Student: The target is a CDC48 N-terminal subdomain domain-containing protein from Candidatus Marsarchaeota group 2, possibly just one domain of it. Its sequence is: MVFCRVIEARGLYVGKNRVGLHRASLSSLGAAVGDCVGVEGGRRTVARVGWILSRPEEANSVSMDSVIRQNCDTRVGGRVVVFKLTPKPALNVVLTPKSYPGPKEDLEALGIVNISSVSYPTLFDQPFTRYVKGKLTGYPLVVGDIVLVPVLGRQAPFSTVDTEPRGAVVVDENTQLTIRG

The starting design is a 67-residue minibinder: SNETPAERNARIIRLLKKEIRISKGELQKLLDKQAAGDDTQLMRYDIDFTKSALRKFKAKLAAQQAL

Computed backbone of the complex, before any changes:
């Protein structure tokens, strides 16, 4: 494991559940770009190594976006532990929308949600669930993680409510995904 | 300040037209990729969802315009 100071992720690295690590840290971990790592601040999360930090002053830094910082309960300038891990295949994953892109009354008028207690077709039907699973194939996560899914040209945040098995898992074609609206 | 029913109707129509425009753009990108040879199951899921969303927004727009 390595101790890292958190720095910002910028540009094309934002919103992809990836971290940047220096080659010295990757060598110490026995990890490479594409491998999963655990990141632990106030809580533990999981991400993929997405790029290599090149500056010597970044030798003990980890670059991550605001979502990964929230998932491991840290901040820019904070300290985290980074360690290599191999997530297990997820048998089950339960997601719920973390936030909605506007007042619920407007979203109901658009057909996105159902406010009433009576069942009504919404965006969270079977085509959507299959779509989300497709976007999350290969995505590592742990209960409590915020997961960004691209939906109709925007990033939609979901909370990870439950997984089977517990711990760090990865979504694959065999995963049963449930979206609880 | 509170909206009148007519002001809300006009705003919801604008929001629906925006969602339709976005969904059409996303659908066209997917269809272009499919025509270029990307015809996987995941691509078909993406297209199916996008068509479903577009159909739903168009139905809501027609209903809203009839008010």
């Amino acid at each position: 494991m390595v101790f890292c100071r958190v720095i910002e992720a910028r540009g094309l690295y934002v919103g992809k559940n990836r971290v940047g690590l220096h080659r010295a840290s990757l060598s110490s971990l026995g990890a490479a770009v594409g491998d999963c790592v655990g990141v632990e601040g106030g809580r533990r999360t999981v991400a993929r190594v997405g790029w290599i930090l090149s500056r010597p002053e970044e030798a003990n830094s980890v670059s991550m976006d605001s979502v990964i910082r929230q998932n491991c309960d840290t901040r820019v300038g904070g300290r985290v532990v980074v360690f290599k891990l191999t997530p297990k295949p997820a048998l089950n994953v339960v997601l719920t929308p973390k936030s909605y892109p506007g007042p619920k009354e407007d979203l109901e008028a658009l057909g996105i949600v159902n406010i009433s207690s009576v069942s009504y077709p919404t965006l969270f039907d079977q085509p959507f669930t299959r779509y989300v699973k497709g976007k999350l194939t290969g995505y590592p996560l742990v209960v409590g993680d915020i997961v960004l899914v691209p939906v109709l040209g925007r990033q939609a945040p979901f909370s990870t409510v439950d997984t089977e098995p517990r711990g760090a898992v990865v979504v694959d074609e065999n995963t049963q995904l449930t979206i609880r609206g | 300040s509170n909206e009148t029913p007519a002001e809300r109707n006009a705003r919801i129509i604008r929001l629906l037209k925006k969602e339709i425009r976005i969904s059409k753009g996303e659908l066209q990108k997917l269809l272009d990729k499919q025509a270029a040879g990307d015809d996987t199951q995941l691509m078909r899921y993406d297209i199916d969802f996008t068509k479903s969303a577009l159909r739903k927004f168009k139905a809501k727009l027609a209903a809203q315009q009839a008010l």

What site does it cover?

Tutor: Two binder helices lie across a hydrophobic patch formed by the target's F128, Y131, V151 and L152. Binder F49 sits against this patch, and binder I22, E26 and F57 also meet L152. Around it, salt bridges join binder E19 to target R154, D46 to K135, D48 to R130, and K56 to D125. Nothing here is measured: all structures and effects on binding are computed.

Student: Each step is compared with the best design so far, the parent. What does F49V do?

Tutor: It is computed to be unfavorable. On helix 2, the phenylalanine ring spans target F128, Y131, V151 and L152, whereas with valine the binder has no reliable placement. Valine is hydrophobic too, but probably too short to cover the patch.

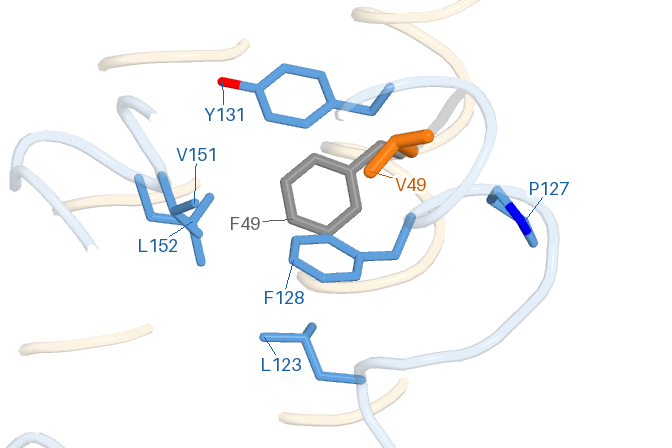
F49V is shown near target F128, Y131 and L152, with the old side chain in gray, the new one in orange and target residues in blue. Each close-up shows one of several predicted models, with close polar atoms joined by dashes; only those that persist from model to model count as bonds in the text.

Student: And F49A?

Tutor: That mutation is predicted to destabilize the complex. Only a methyl group remains where the ring meets the target's aromatic residues, which would leave a gap, and no clear binding mode emerges.

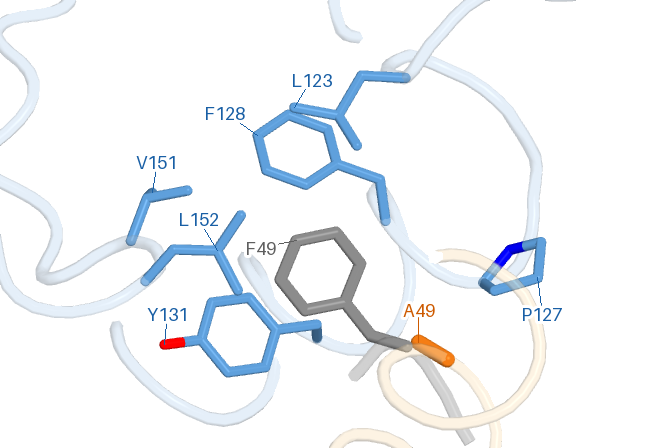
F49A is overlaid on the parent's pose beside target F128, Y131 and L152.

Student: What about F57L, further along helix 2?

Tutor: The computed effect is unfavorable. F57 rests against target L152, and with leucine the binder's position becomes uncertain. Both side chains are nonpolar, so the ring's reach or flat shape may be what matters.

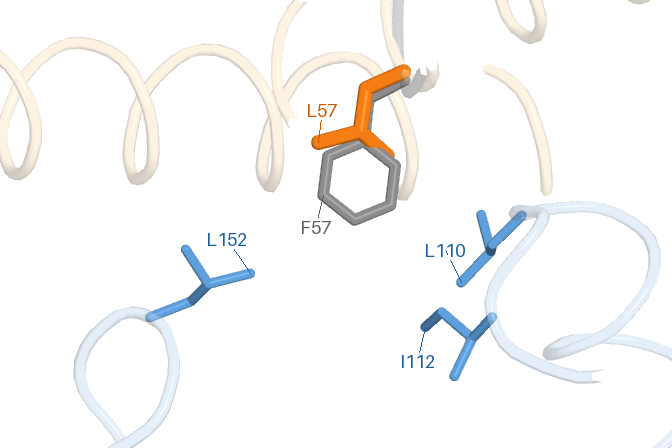
F57L appears with target L110, I112 and L152.

Student: How does F49N fare?

Tutor: Asparagine is predicted to destabilize the complex. It replaces the ring's hydrophobic contacts with a small polar amide, and the binder no longer docks convincingly. Burying an amide without hydrogen-bond partners is costly, which may add to the loss of size.

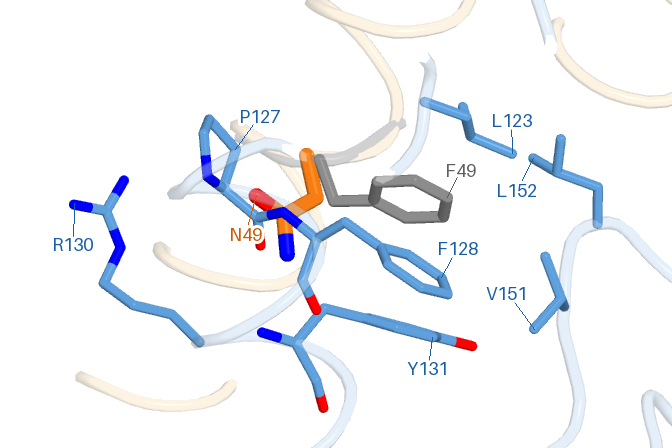
F49N is drawn among target F128, Y131, V151 and L152.

Student: What happens on helix 1 with S23L?

Tutor: It is computed to be unfavorable. The serine only grazes target L152, and the leucine variant has no dependable pose from which to read contacts. Leucine may be too bulky for the space.

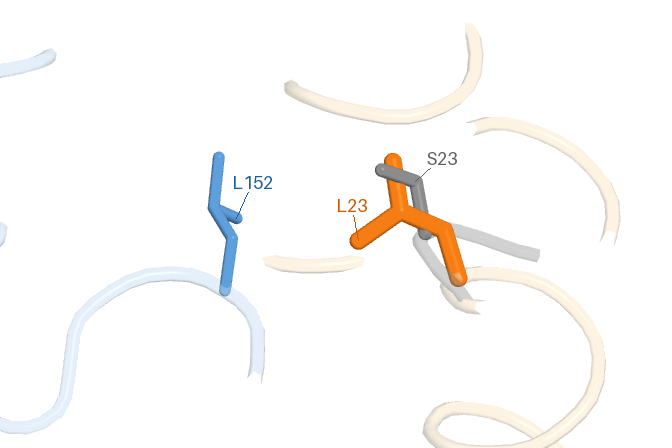
S23L is shown next to target L152.

Student: And K60M?

Tutor: Predicted stability is about unchanged. K60, on helix 2, has no lasting contact with the target, while methionine leans on target T122. That added contact brings no evident gain, so the mutation is not kept.

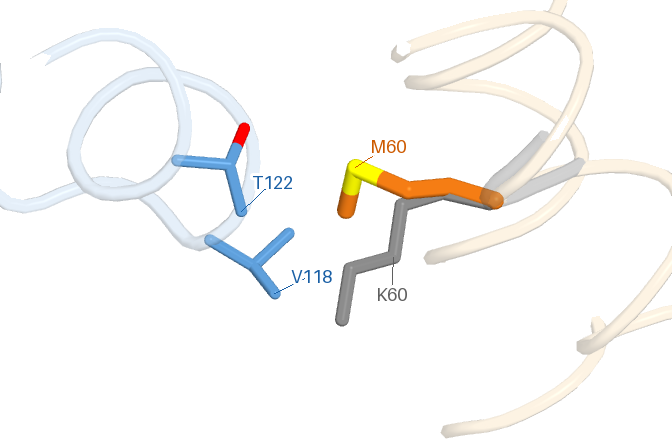
K60M appears with target V118 and T122.

Student: What does K56N do?

Tutor: The prediction is that it destabilizes the complex. From helix 2, K56 forms a salt bridge with target D125 and a hydrogen bond to the backbone of target T122. Asparagine lacks both the charge and the reach, which may be why the binder cannot be placed with confidence.

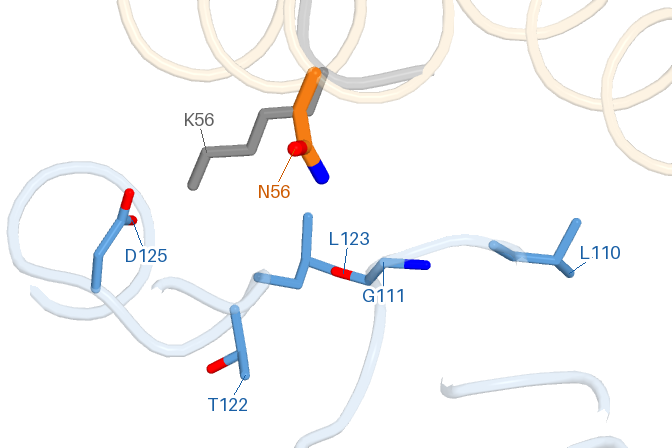
K56N is overlaid on the parent's pose near target T122, L123 and D125.

Student: How about K56Q?

Tutor: Glutamine is also computed to be unfavorable, and the docking is again unresolved. It is longer than asparagine and can donate hydrogen bonds, but it cannot form a salt bridge with target D125. This suggests that lysine's positive charge matters.

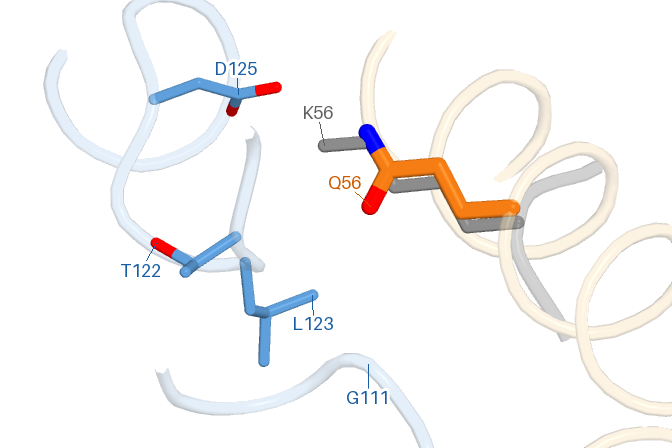
K56Q is drawn beside target T122, L123 and D125.

Student: The next step combines L16F and K56E. What is the result?

Tutor: Together they are predicted to destabilize the complex. L16, on helix 1, has no consistent target contact in the parent, and the variant yields no trustworthy pose. Glutamate at 56 would face target D125 with a like charge, so repulsion is plausible, but the effects of the two mutations cannot be separated.

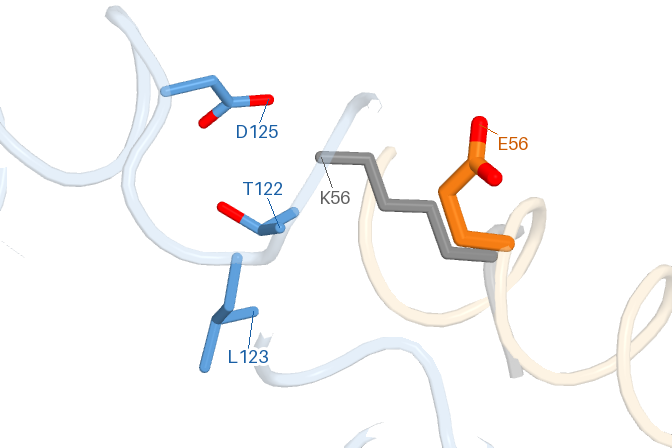
K56E is shown with target T122, L123 and D125.

Student: And E19Q with D46K?

Tutor: This pair is computed to be unfavorable. In the parent, E19 on helix 1 pairs with target R154, while D46 on helix 2 lies against target Y131 and pairs with K135. The variant has no settled position. Neutralizing one acid and reversing the other's charge presumably costs both salt bridges, though either mutation could dominate.

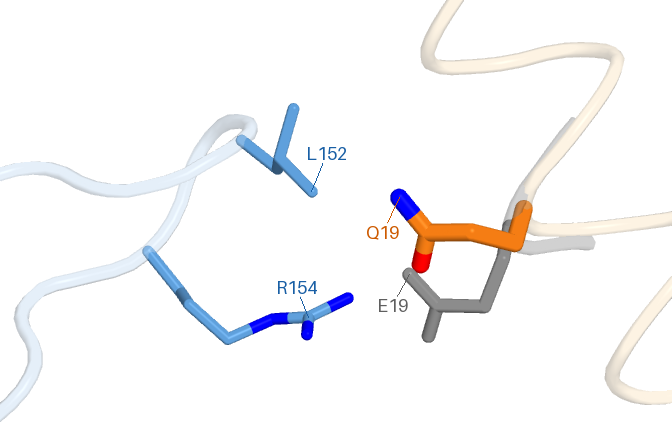
E19Q appears near target L152 and R154.

Student: What about I22T with F49Y?

Tutor: The combination is predicted to destabilize the complex, and its geometry is left in doubt. Threonine offers less hydrocarbon where I22, on helix 1, meets target L152, and tyrosine brings a hydroxyl into the patch that F49 covers. Added polarity at either place could be responsible.

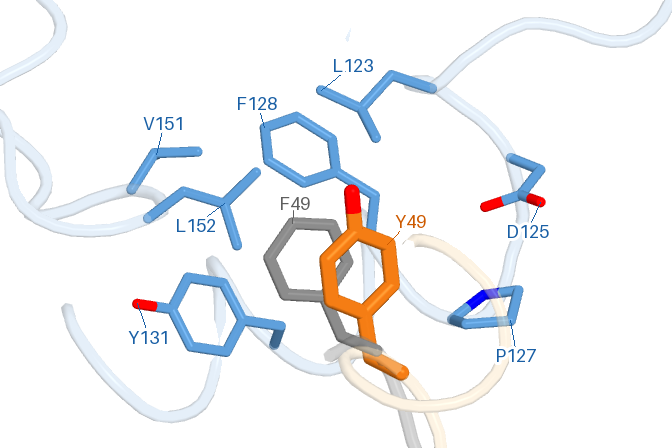
F49Y is drawn with target F128, Y131, V151 and L152.

Student: How does D48N compare with the parent?

Tutor: Its computed effect is unfavorable. D48, on helix 2, makes a salt bridge with target R130, and the asparagine variant finds no well-defined fit. The side chains are nearly the same shape, so the lost charge is the likely cause.

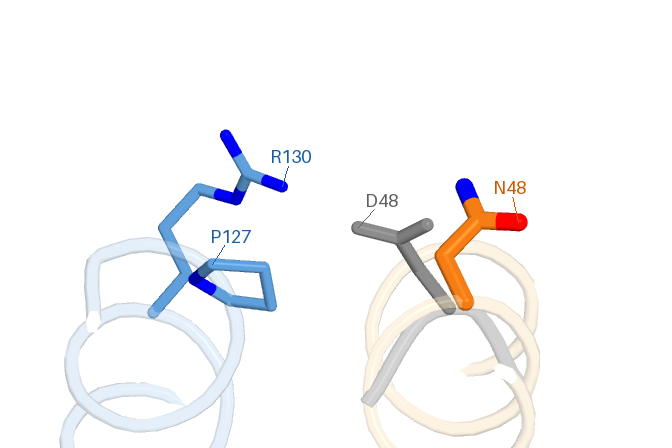
D48N is shown beside target P127 and R130.

Student: And R8E?

Tutor: It is computed to be roughly neutral and is not carried forward. Neither arginine nor glutamate holds a target contact from this early part of helix 1, which probably explains why a charge reversal is tolerated.

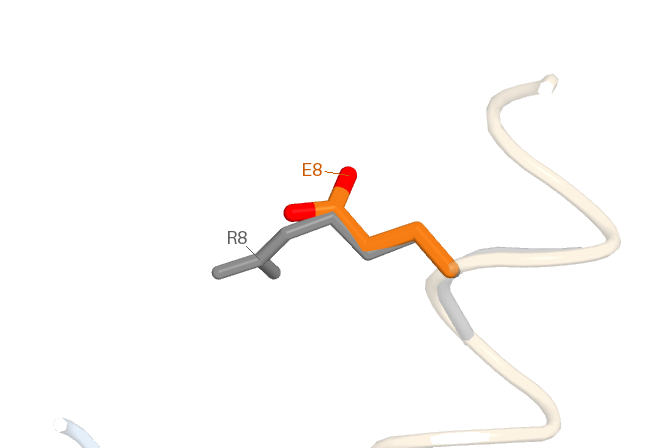
R8E is shown with no target residue close enough to draw.

Student: What does F49W do?

Tutor: Tryptophan is predicted to destabilize the complex. Phenylalanine's contacts with the hydrophobic patch give way to an uncertain pose, perhaps because the larger ring crowds the site. Smaller replacements also fare worse, so the patch seems to select for phenylalanine's size and shape. The starting design is still the parent.

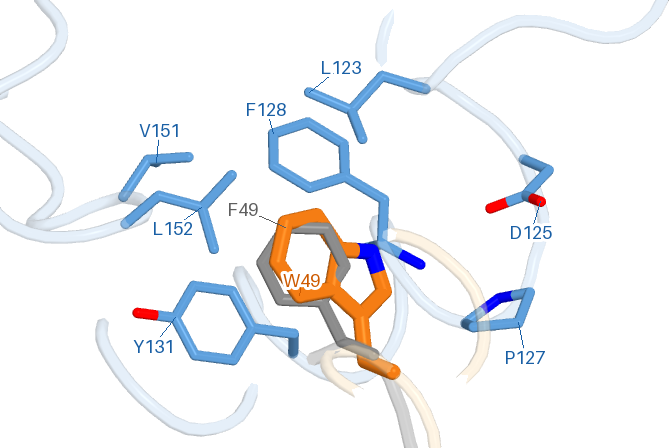
F49W is overlaid on the parent's pose among target F128, Y131, V151 and L152.

Student: What about E26Y?

Tutor: It is computed to be favorable, and this variant becomes the parent. On helix 1, glutamate lies against target L152, while tyrosine covers both L152 and G153. An aromatic face probably suits this nonpolar stretch of loop better than a carboxylate does.

Contacts shift elsewhere too. Binder L42 gains contact with target Y131 and K135, and binder Y45 with Y131. Meanwhile binder I22 leaves target L152, and binder D46 loses its salt bridge to K135, so the predicted gain may not be purely local.

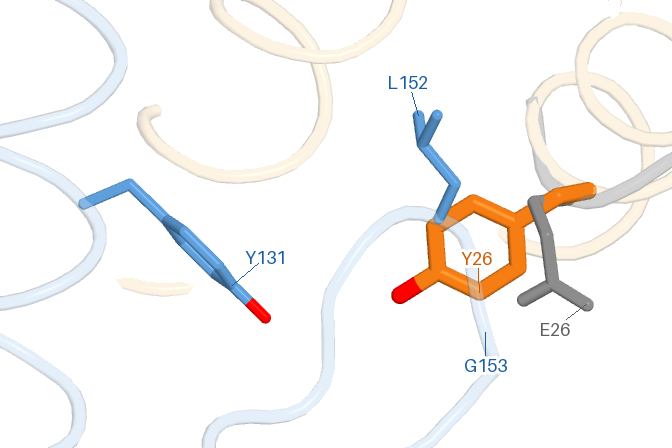
E26Y appears with target Y131, L152 and G153.

Student: And S23V, on that parent?

Tutor: Valine is predicted to stabilize the complex, so it is kept along with Y26. Where serine only brushes target L152, valine nestles against it. The salt bridge from binder D46 to target K135 returns, while binder L42 loses contact with target Y131, G134 and K135.

A compact hydrophobic side chain may fill a space that leucine overfills. However, S23L belongs to a parent without Y26, so the comparison is imperfect.

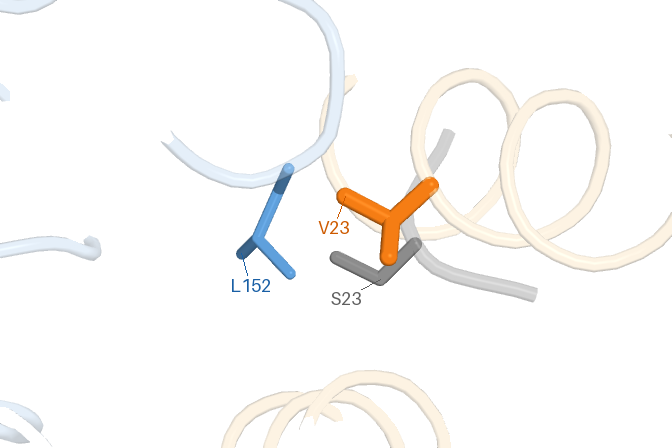
S23V is shown next to target L152.

Student: What happens with D46E and K60E together?

Tutor: They are computed to be strongly favorable, and both are kept. In the parent, D46 has its salt bridge with target K135. Glutamate retains that bridge and also lies against target Y131 and hydrogen-bonds to it, plausibly because the extra methylene extends its reach. K60 rests on target T122 in this parent, whereas E60 hardly reaches it.

The contacts make D46E the easier mutation to explain, and they show no benefit from K60E. Still, neither appears alone, so the large gain belongs to the pair.

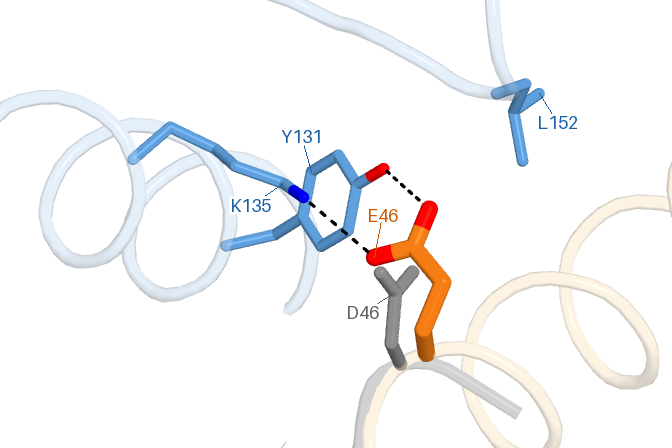
D46E is drawn with target Y131, K135 and L152.

Student: Which design is best overall?

Tutor: The one carrying S23V, E26Y, D46E and K60E. It is computed to be far more favorable than the start, and its interface is predicted with confidence. Its sequence is: SNETPAERNARIIRLLKKEIRIVKGYLQKLLDKQAAGDDTQLMRYEIDFTKSALRKFKAELAAQQAL

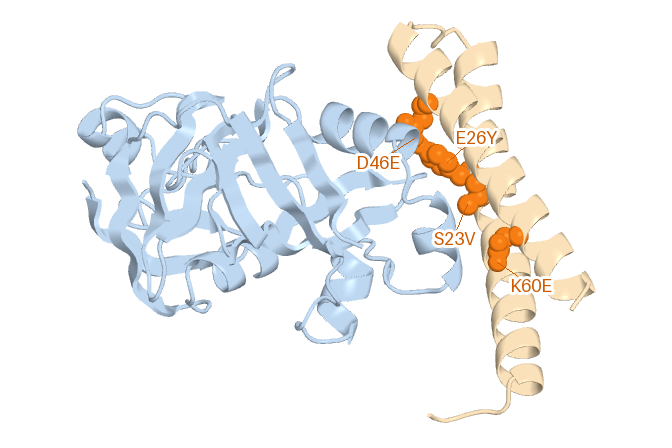
The whole final complex is shown with the target in pale blue, the binder in pale orange and the side chains that differ from the start as orange spheres.

Student: So what does this target want from a binder?

Tutor: The predictions favor a closely fitted hydrophobic center around target L152, which binder V23, Y26, F49, T50, A53 and F57 all contact in the final design. Phenylalanine is preferred at 49, where it also meets target F128 and Y131, and at 57, where it also reaches target S119, T122 and L123. Position 23 suits a compact nonpolar side chain, and position 26 a tyrosine over the target's L152 and G153.

Around that center, they favor complementary charges: lysine at 56 for target D125, glutamate at 46 for target K135 and Y131, and glutamate at 19 for target R154, with a hydrogen bond to target Y120. The evidence for 19 and 46 comes only from paired mutations. Aspartate at 48 is preferred to asparagine in the starting design, although its bridge to target R130 is not among the final contacts.

The predictions argue against shrinking or enlarging F49, placing leucine at 23 or 57, and neutralizing or reversing the charges that pair with the target. Binder positions 8 and 60 appear more tolerant of change.